# Mutating a nanobody against a FeoC domain protein

The target is the transcriptional regulator HTH-type FeoC domain-containing protein from Pseudomonadota.

Target sequence: MIMSDLTSHLRSQGRAALRDLSYRFDTDPEALRGMLELLERKGRVRKLPGGTPCSGCSSCDPVAIELYEWVD

Starting nanobody binder, numbered sequentially along its chain: EVQLVESGGGLVQPGGSLRLSCAASGFTLSSYWDSWVRQAPGKGLEWIGTILQDGTTSYNPSLKSLVTISRDNSKNTLYLQMNSLRAEDTATYYCAAEHLAKSDSDIPAVVYWGQGTTVTVSS

Structure prediction before any mutation:
Amino acid sequence: MIMSDLTSHLRSQGRAALRDLSYRFDTDPEALRGMLELLERKGRVRKLPGGTPCSGCSSCDPVAIELYEWVD
Amino acid sequence: EVQLVESGGGLVQPGGSLRLSCAASGFTLSSYWDSWVRQAPGKGLEWIGTILQDGTTSYNPSLKSLVTISRDNSKNTLYLQMNSLRAEDTATYYCAAEHLAKSDSDIPAVVYWGQGTTVTVSS
Repeated sequence: MIMSDLTSHLRSQGRAALRDLSYRFDTDPEALRGMLELLERKGRVRKLPGGTPCSGCSSCDPVAIELYEWVD
Repeated sequence: EVQLVESGGGLVQPGGSLRLSCAASGFTLSSYWDSWVRQAPGKGLEWIGTILQDGTTSYNPSLKSLVTISRDNSKNTLYLQMNSLRAEDTATYYCAAEHLAKSDSDIPAVVYWGQGTTVTVSS
């Protein structure tokens, strides 16, 4: 996957968790963090503060609480 | 007519180095976000890194110590320098040029792709 795949998805969804992006694009979360950091530096996305804990979820891990939001 | 042409692939021994080239025609690379990606046999695309209009680079953290992306604007050519190559780096390497859509939702992203150049790392 490439930057335009990632930006198109985030623009259409408004926000997404890193885990969900990793699953959707079959892409390592570390690579996705690199791509998202670049988009954030260019003002296209932002990382939401603190992340939202997964209550009652059996797969709560750090990548599930990293949220990114599309910036209009 | 828009075209991206990769070259420089081939067979290399483990521990070796290789520089790939991606020559653009029909558009100006420095007006785009230019990326290298690769696809190992039987796997999906793996992002290597991106160079922006201003020359800022970002890399896949897993590959950052092995690769360097550069662009020669006078030759309208993108480069990927790879060092300390391993068998797991065997893949088809592609360049892409992306004009990412701004917040205006009626302007679609533009993506140009090269044909790919194959790198085989084998003793």

Every structure here, and every gain, loss or lack of change in binding, is computed rather than measured.

1. Does the binder mutation L52->D, in CDR2, weaken or strengthen the predicted association with the target? Result: It strengthens it. Leucine rests against the target's L38 and K42. Aspartate gives up L38 but forms a salt bridge with K42, which probably suits this charged spot better. The binder's T50 also reaches target M3, and its S58 hydrogen-bonds to the backbone of target G34. This variant becomes the template, the design on which trials build until a better one replaces it.

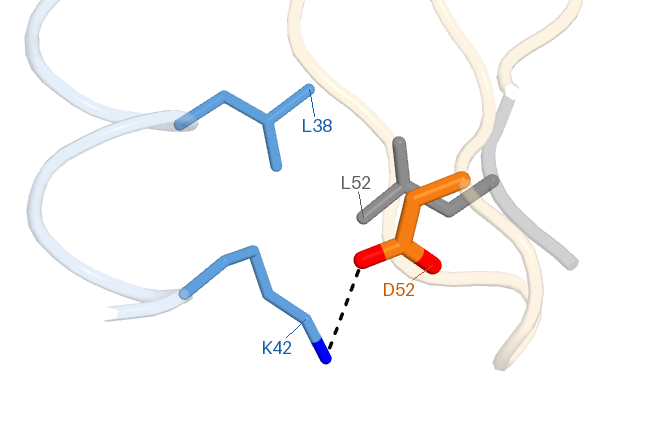
L52->D beside target L38 and K42, with the old side chain gray, the new one orange and target residues blue. Dashes in these pictures mark polar contacts in a single prediction; the text counts only contacts that most of the models share.

2. Might W33->Y, in CDR1, be expected to make binding poorer? Result: No; predicted binding is similar. The smaller ring loses target L39 but still meets M3, L38 and K42, while the binder's Q53 gains a hydrogen bond to that lysine. Either aromatic seems to serve, and the template keeps tryptophan.

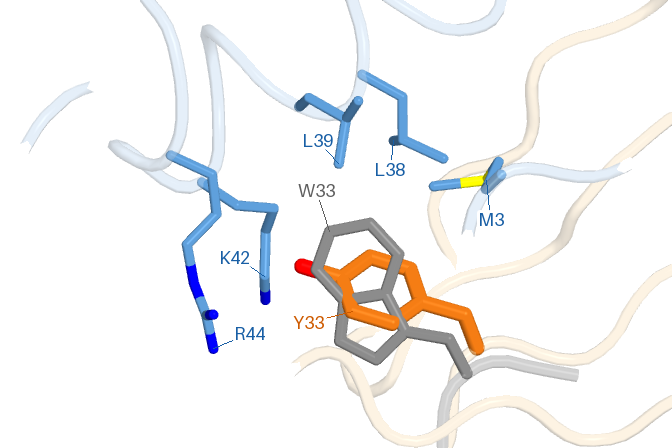
W33->Y among target M3, L38, L39, K42 and R44.

3. With D54->W in CDR2, does the modelled binder still hold the target as well as before? Result: No, it holds less well. Aspartate forms a salt bridge with target K42, whereas tryptophan only grazes it. Bulk appears to be a poor substitute for charge.

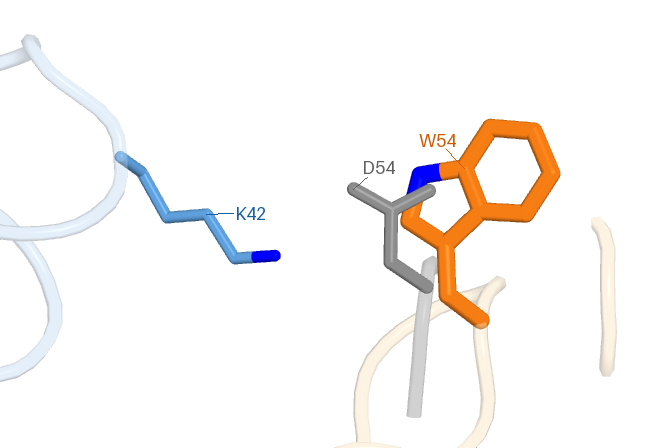
D54->W beside target K42.

4. Is K102->W, in CDR3, predicted to be affinity-enhancing, affinity-reducing or neutral? Result: Neutral. Lysine lies against target R44, and tryptophan extends that contact to L39 and W70. The binder's A101 loses its backbone hydrogen bond to target R44, which may cancel the benefit.

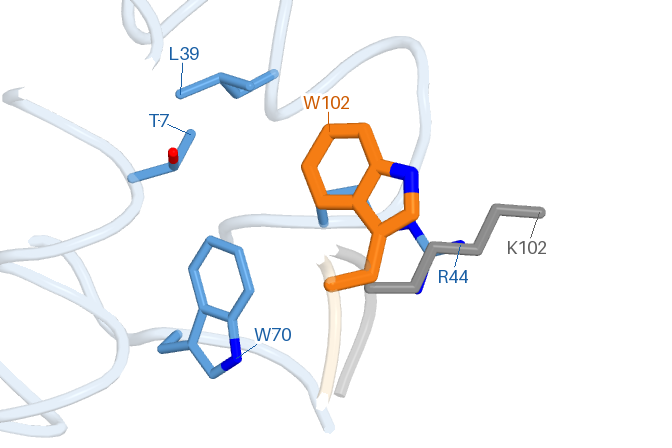
K102->W with target T7, L39, R44 and W70.

5. Does reversing the same position's charge, with K102->E, weaken or strengthen the computed association? Result: It does neither. Glutamate leaves target R44 and hydrogen-bonds through its backbone to target R11. The new charge finds no salt bridge, perhaps explaining why little changes.

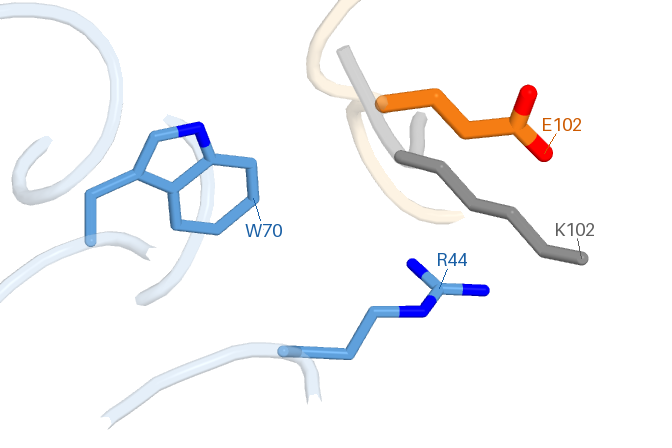
K102->E near target R44 and W70.

6. Might the CDR2 variant T57->E + S58->W be expected to bind more poorly? Result: Yes, poorer binding is expected. Threonine's backbone hydrogen bond to target R41 disappears, and glutamate finds no lasting partner. Tryptophan lies across target E37, L38 and R41 but lacks serine's bond to G34. Either mutation could be responsible.

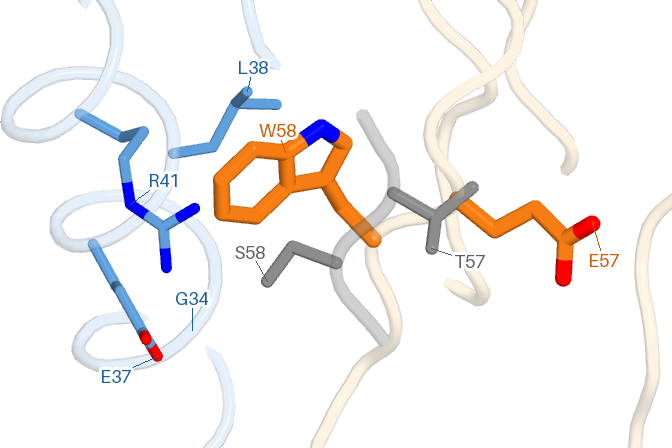
T57->E + S58->W with target G34, E37, L38 and R41.

7. With L100->I in CDR3, is the binder predicted to hold on as well as before? Result: Yes, just as well. Leucine touches target M3 and S4 and makes a backbone hydrogen bond to R44. Isoleucine retains only M3, suggesting that this hydrophobic contact is the one that matters. The template keeps leucine.

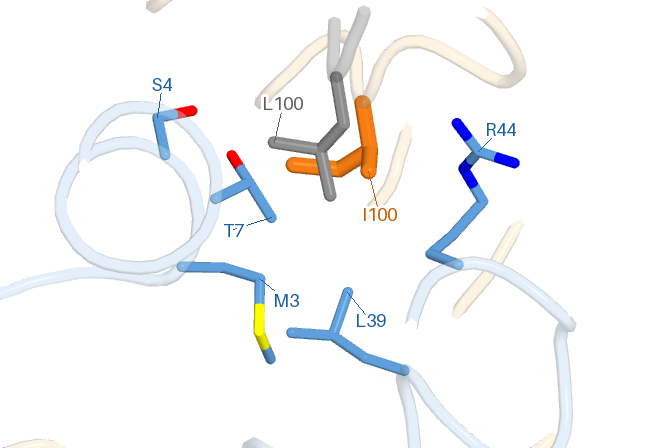
L100->I near target M3, S4 and R44.

8. How would you classify the modelled effect of S58->Y: affinity-enhancing, affinity-reducing or neutral? Result: Affinity-reducing. Tyrosine leans on target L38 and R41 but forfeits the hydrogen bond to G34. The binder's W33 and T50 also leave target M3, and its D54 loses the bridge to target K42, as though the ring wedges the surfaces apart.

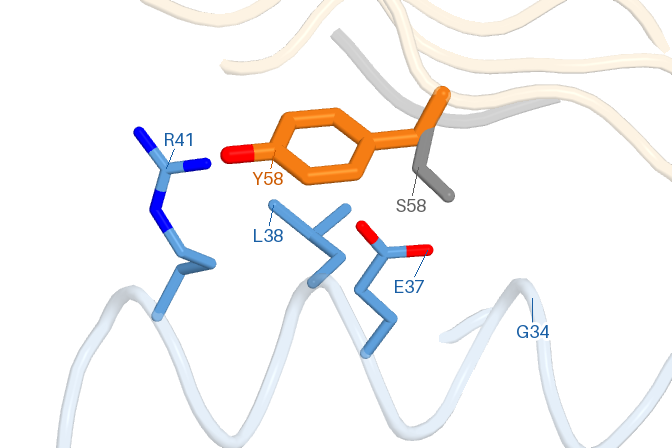
S58->Y beside target G34, E37, L38 and R41.

9. Does E98->Y, in CDR3, weaken or strengthen the predicted association? Result: It weakens it greatly. Glutamate sits against target I2 and M3, hydrogen-bonding to the backbone of M3 and S4 and to the S4 side chain. Tyrosine keeps only a contact with M3. A target helix begins here, and a carboxylate probably caps its exposed backbone NH groups as tyrosine cannot.

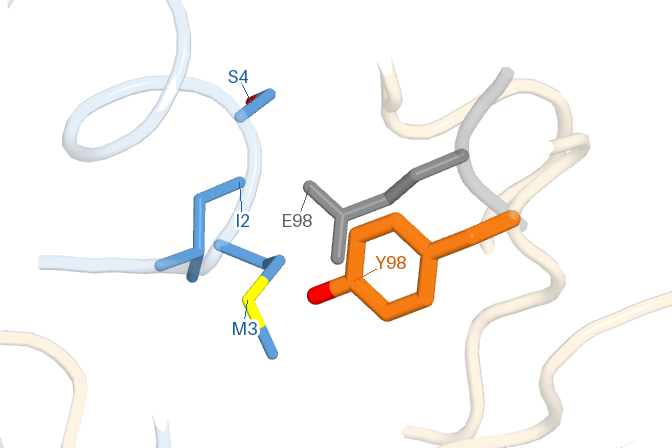
E98->Y with target I2, M3 and S4.

10. Might D54->V be expected to make binding poorer? Result: Yes, weaker binding is predicted. The salt bridge to target K42 goes, and valine makes no stable contact in its place. Since a small hydrophobic residue suffers as tryptophan does, the missing charge is the likely common cause.

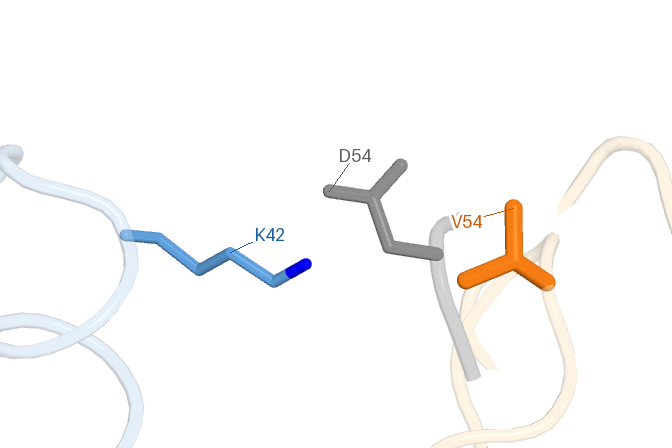
D54->V near target K42.

11. With V111->L in CDR3, does the modelled binder keep its hold on the target? Result: No, it holds less well. Both side chains rest on target I2 and no other contact changes, so the contacts leave this loss unexplained.

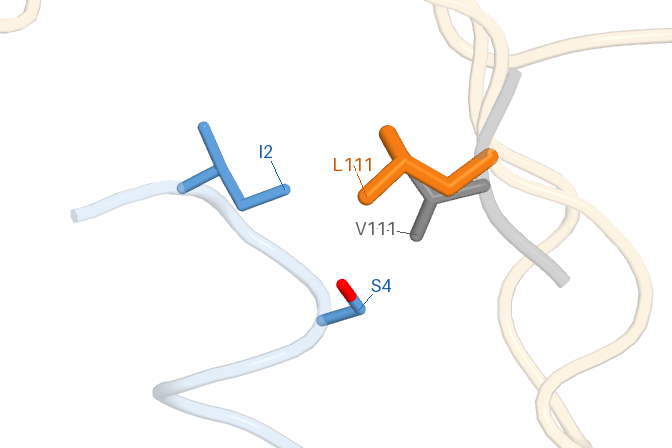
V111->L beside target I2 and S4.

12. Is the CDR2 pair D54->Y + T57->D computed to be affinity-enhancing, affinity-reducing or neutral? Result: Affinity-reducing. Tyrosine merely brushes target K42, ending the salt bridge, and position 57 loses its backbone hydrogen bond to target R41. This fits the other losses at position 54, though the two mutations' effects cannot be separated.

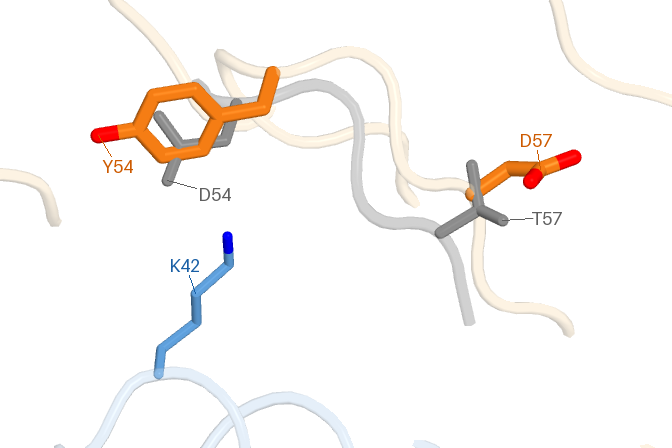
D54->Y + T57->D with target K42.

13. Does S58->D weaken or strengthen the modelled association? Result: It weakens it sharply. Aspartate stays against target L38 and even gains a salt bridge with R41, but the bond to G34 is lost, as is the contact of binder T50 with target M3. Serine's small hydroxyl seems worth more here than a charge pair.

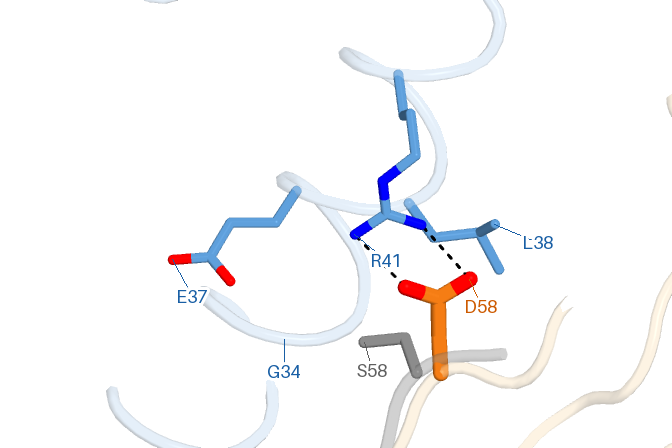
S58->D among target G34, E37, L38 and R41.

14. Might T56->D, in CDR2, be expected to give poorer binding? Result: No; it is predicted to bind better. Threonine touches target L38, whereas aspartate joins the binder's D52 and D54 in pairing with target K42. Surrounding that lysine with negative charge plausibly drives the gain, although binder K102 also picks up a backbone hydrogen bond to target W70. The mutation enters the template.

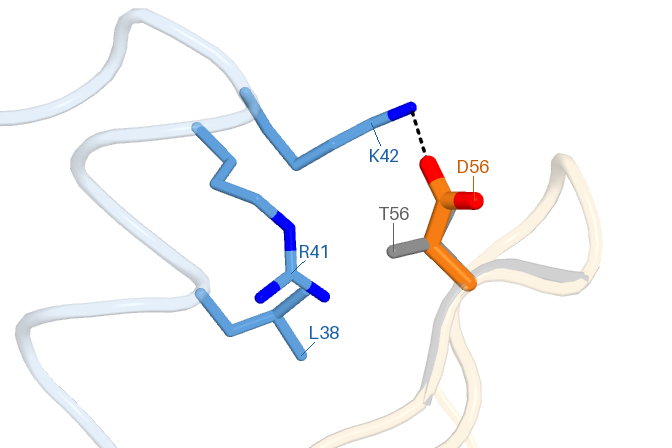
T56->D beside target L38, R41 and K42.

15. With S58->Y + K102->G, is the binder predicted to hold on as well as the template? Result: No, far less well. Tyrosine again sacrifices the bond to target G34, while the binder's D56 and T57 lose their links to target K42 and R41. Glycine removes a positive charge near target R44, but also most contact there and the bond to W70. Each mutation's share of the loss is uncertain.

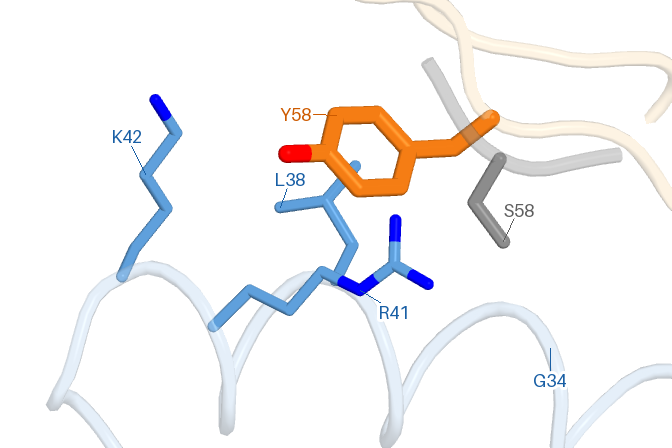
S58->Y with target G34, L38, R41 and K42.

16. Would you class L100->V as enhancing, reducing or neutral for predicted affinity? Result: Affinity-reducing. Valine preserves the backbone hydrogen bond to target R44 but no longer reaches M3 or S4. Isoleucine keeps M3 and is tolerated, so valine is probably too short.

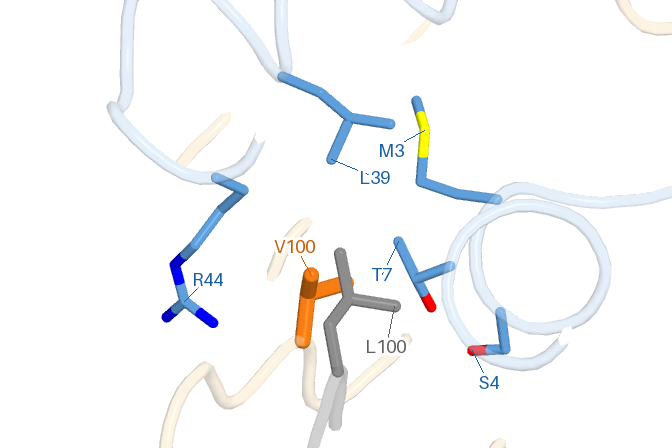
L100->V near target M3, S4 and R44.

17. Does D54->E + A109->N, spanning CDR2 and CDR3, weaken or strengthen the computed association? Result: It strengthens it. Glutamate maintains the salt bridge to target K42. Where alanine only skims target S8, asparagine hydrogen-bonds to T7 and to both the backbone and side chain of S4, while binder E98 releases that side chain. The new polar network is a plausible cause, but neither mutation is tested alone. Both enter the template.

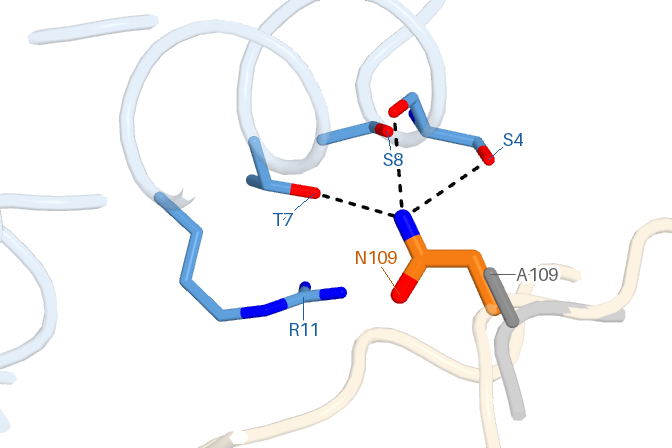
A109->N with target S4, T7, S8 and R11.

18. Might the W33->Y + S58->Y variant be expected to bind more poorly? Result: Yes, poorer binding is expected. Position 33 trades target L39 and R44 for M3, and position 58 loses its bond to target G34. The binder's D56 and T57 again let go of target K42 and R41. The single mutations point to S58->Y as the likelier cause, albeit on an earlier template.

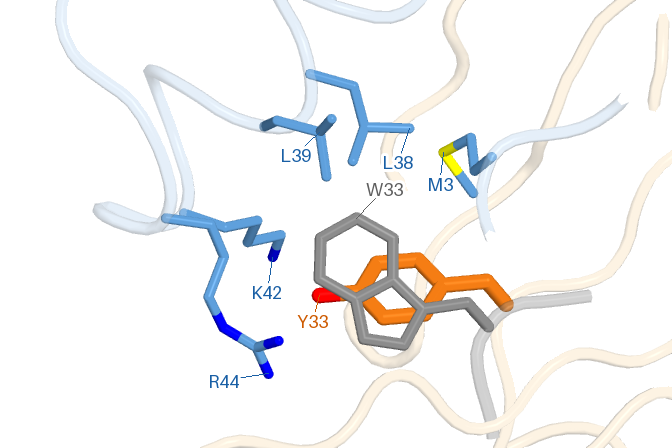
W33->Y among target M3, L38, L39, K42 and R44.

19. With L100->S, does the modelled binder still hold on as well as before? Result: No, its hold is much weaker. Serine loses leucine's contacts with target M3, S4 and R44 and scarcely reaches T7. The bridge from binder D56 to target K42 also goes. A small polar residue apparently cannot fill this hydrophobic position.

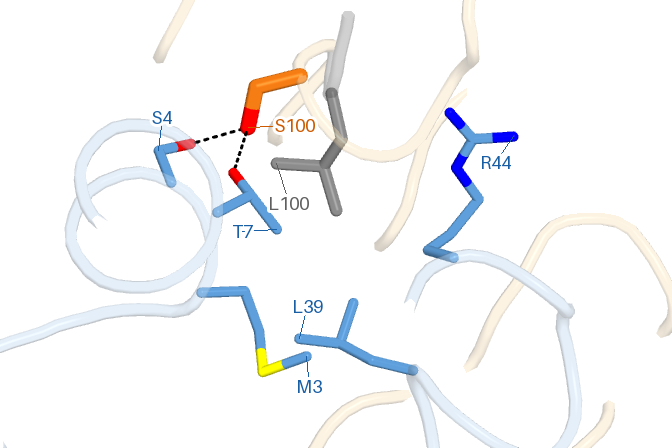
L100->S near target M3, S4, T7 and R44.

The best design overall carries L52->D + D54->E + T56->D + A109->N and is predicted to bind far better than the start.

Final sequence: EVQLVESGGGLVQPGGSLRLSCAASGFTLSSYWDSWVRQAPGKGLEWIGTIDQEGDTSYNPSLKSLVTISRDNSKNTLYLQMNSLRAEDTATYYCAAEHLAKSDSDIPNVVYWGQGTTVTVSS

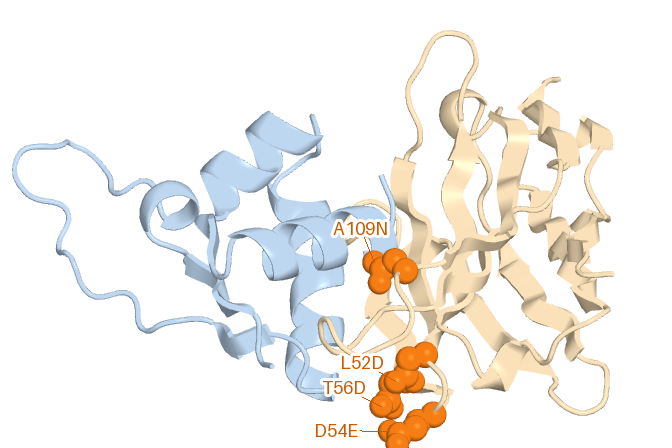
The final complex, with the target pale blue, the binder pale orange and side chains that differ from the start as orange spheres.

Against this target, the predictions favor acidic side chains at binder positions 52, 54 and 56, gathered around target K42. Nearby, they favor an aromatic at position 33 against target L38 and K42, and serine at position 58, bonded to the backbone of target G34.

At the target's N-terminal end, they favor glutamate at binder position 98 for the exposed helix backbone, leucine or isoleucine at 100 to reach target M3, and valine over leucine at 111 beside target I2. Asparagine at 109, tried only alongside D54->E, adds hydrogen bonds to target S4 and T7. Position 102 accepts lysine, glutamate or tryptophan.

The predictions argue against uncharged hydrophobic residues at 54, aromatics or aspartate at 58, tyrosine at 98 and shorter side chains at 100. Even a new salt bridge can be a poor trade when it displaces a well-placed hydrogen bond to the target's backbone.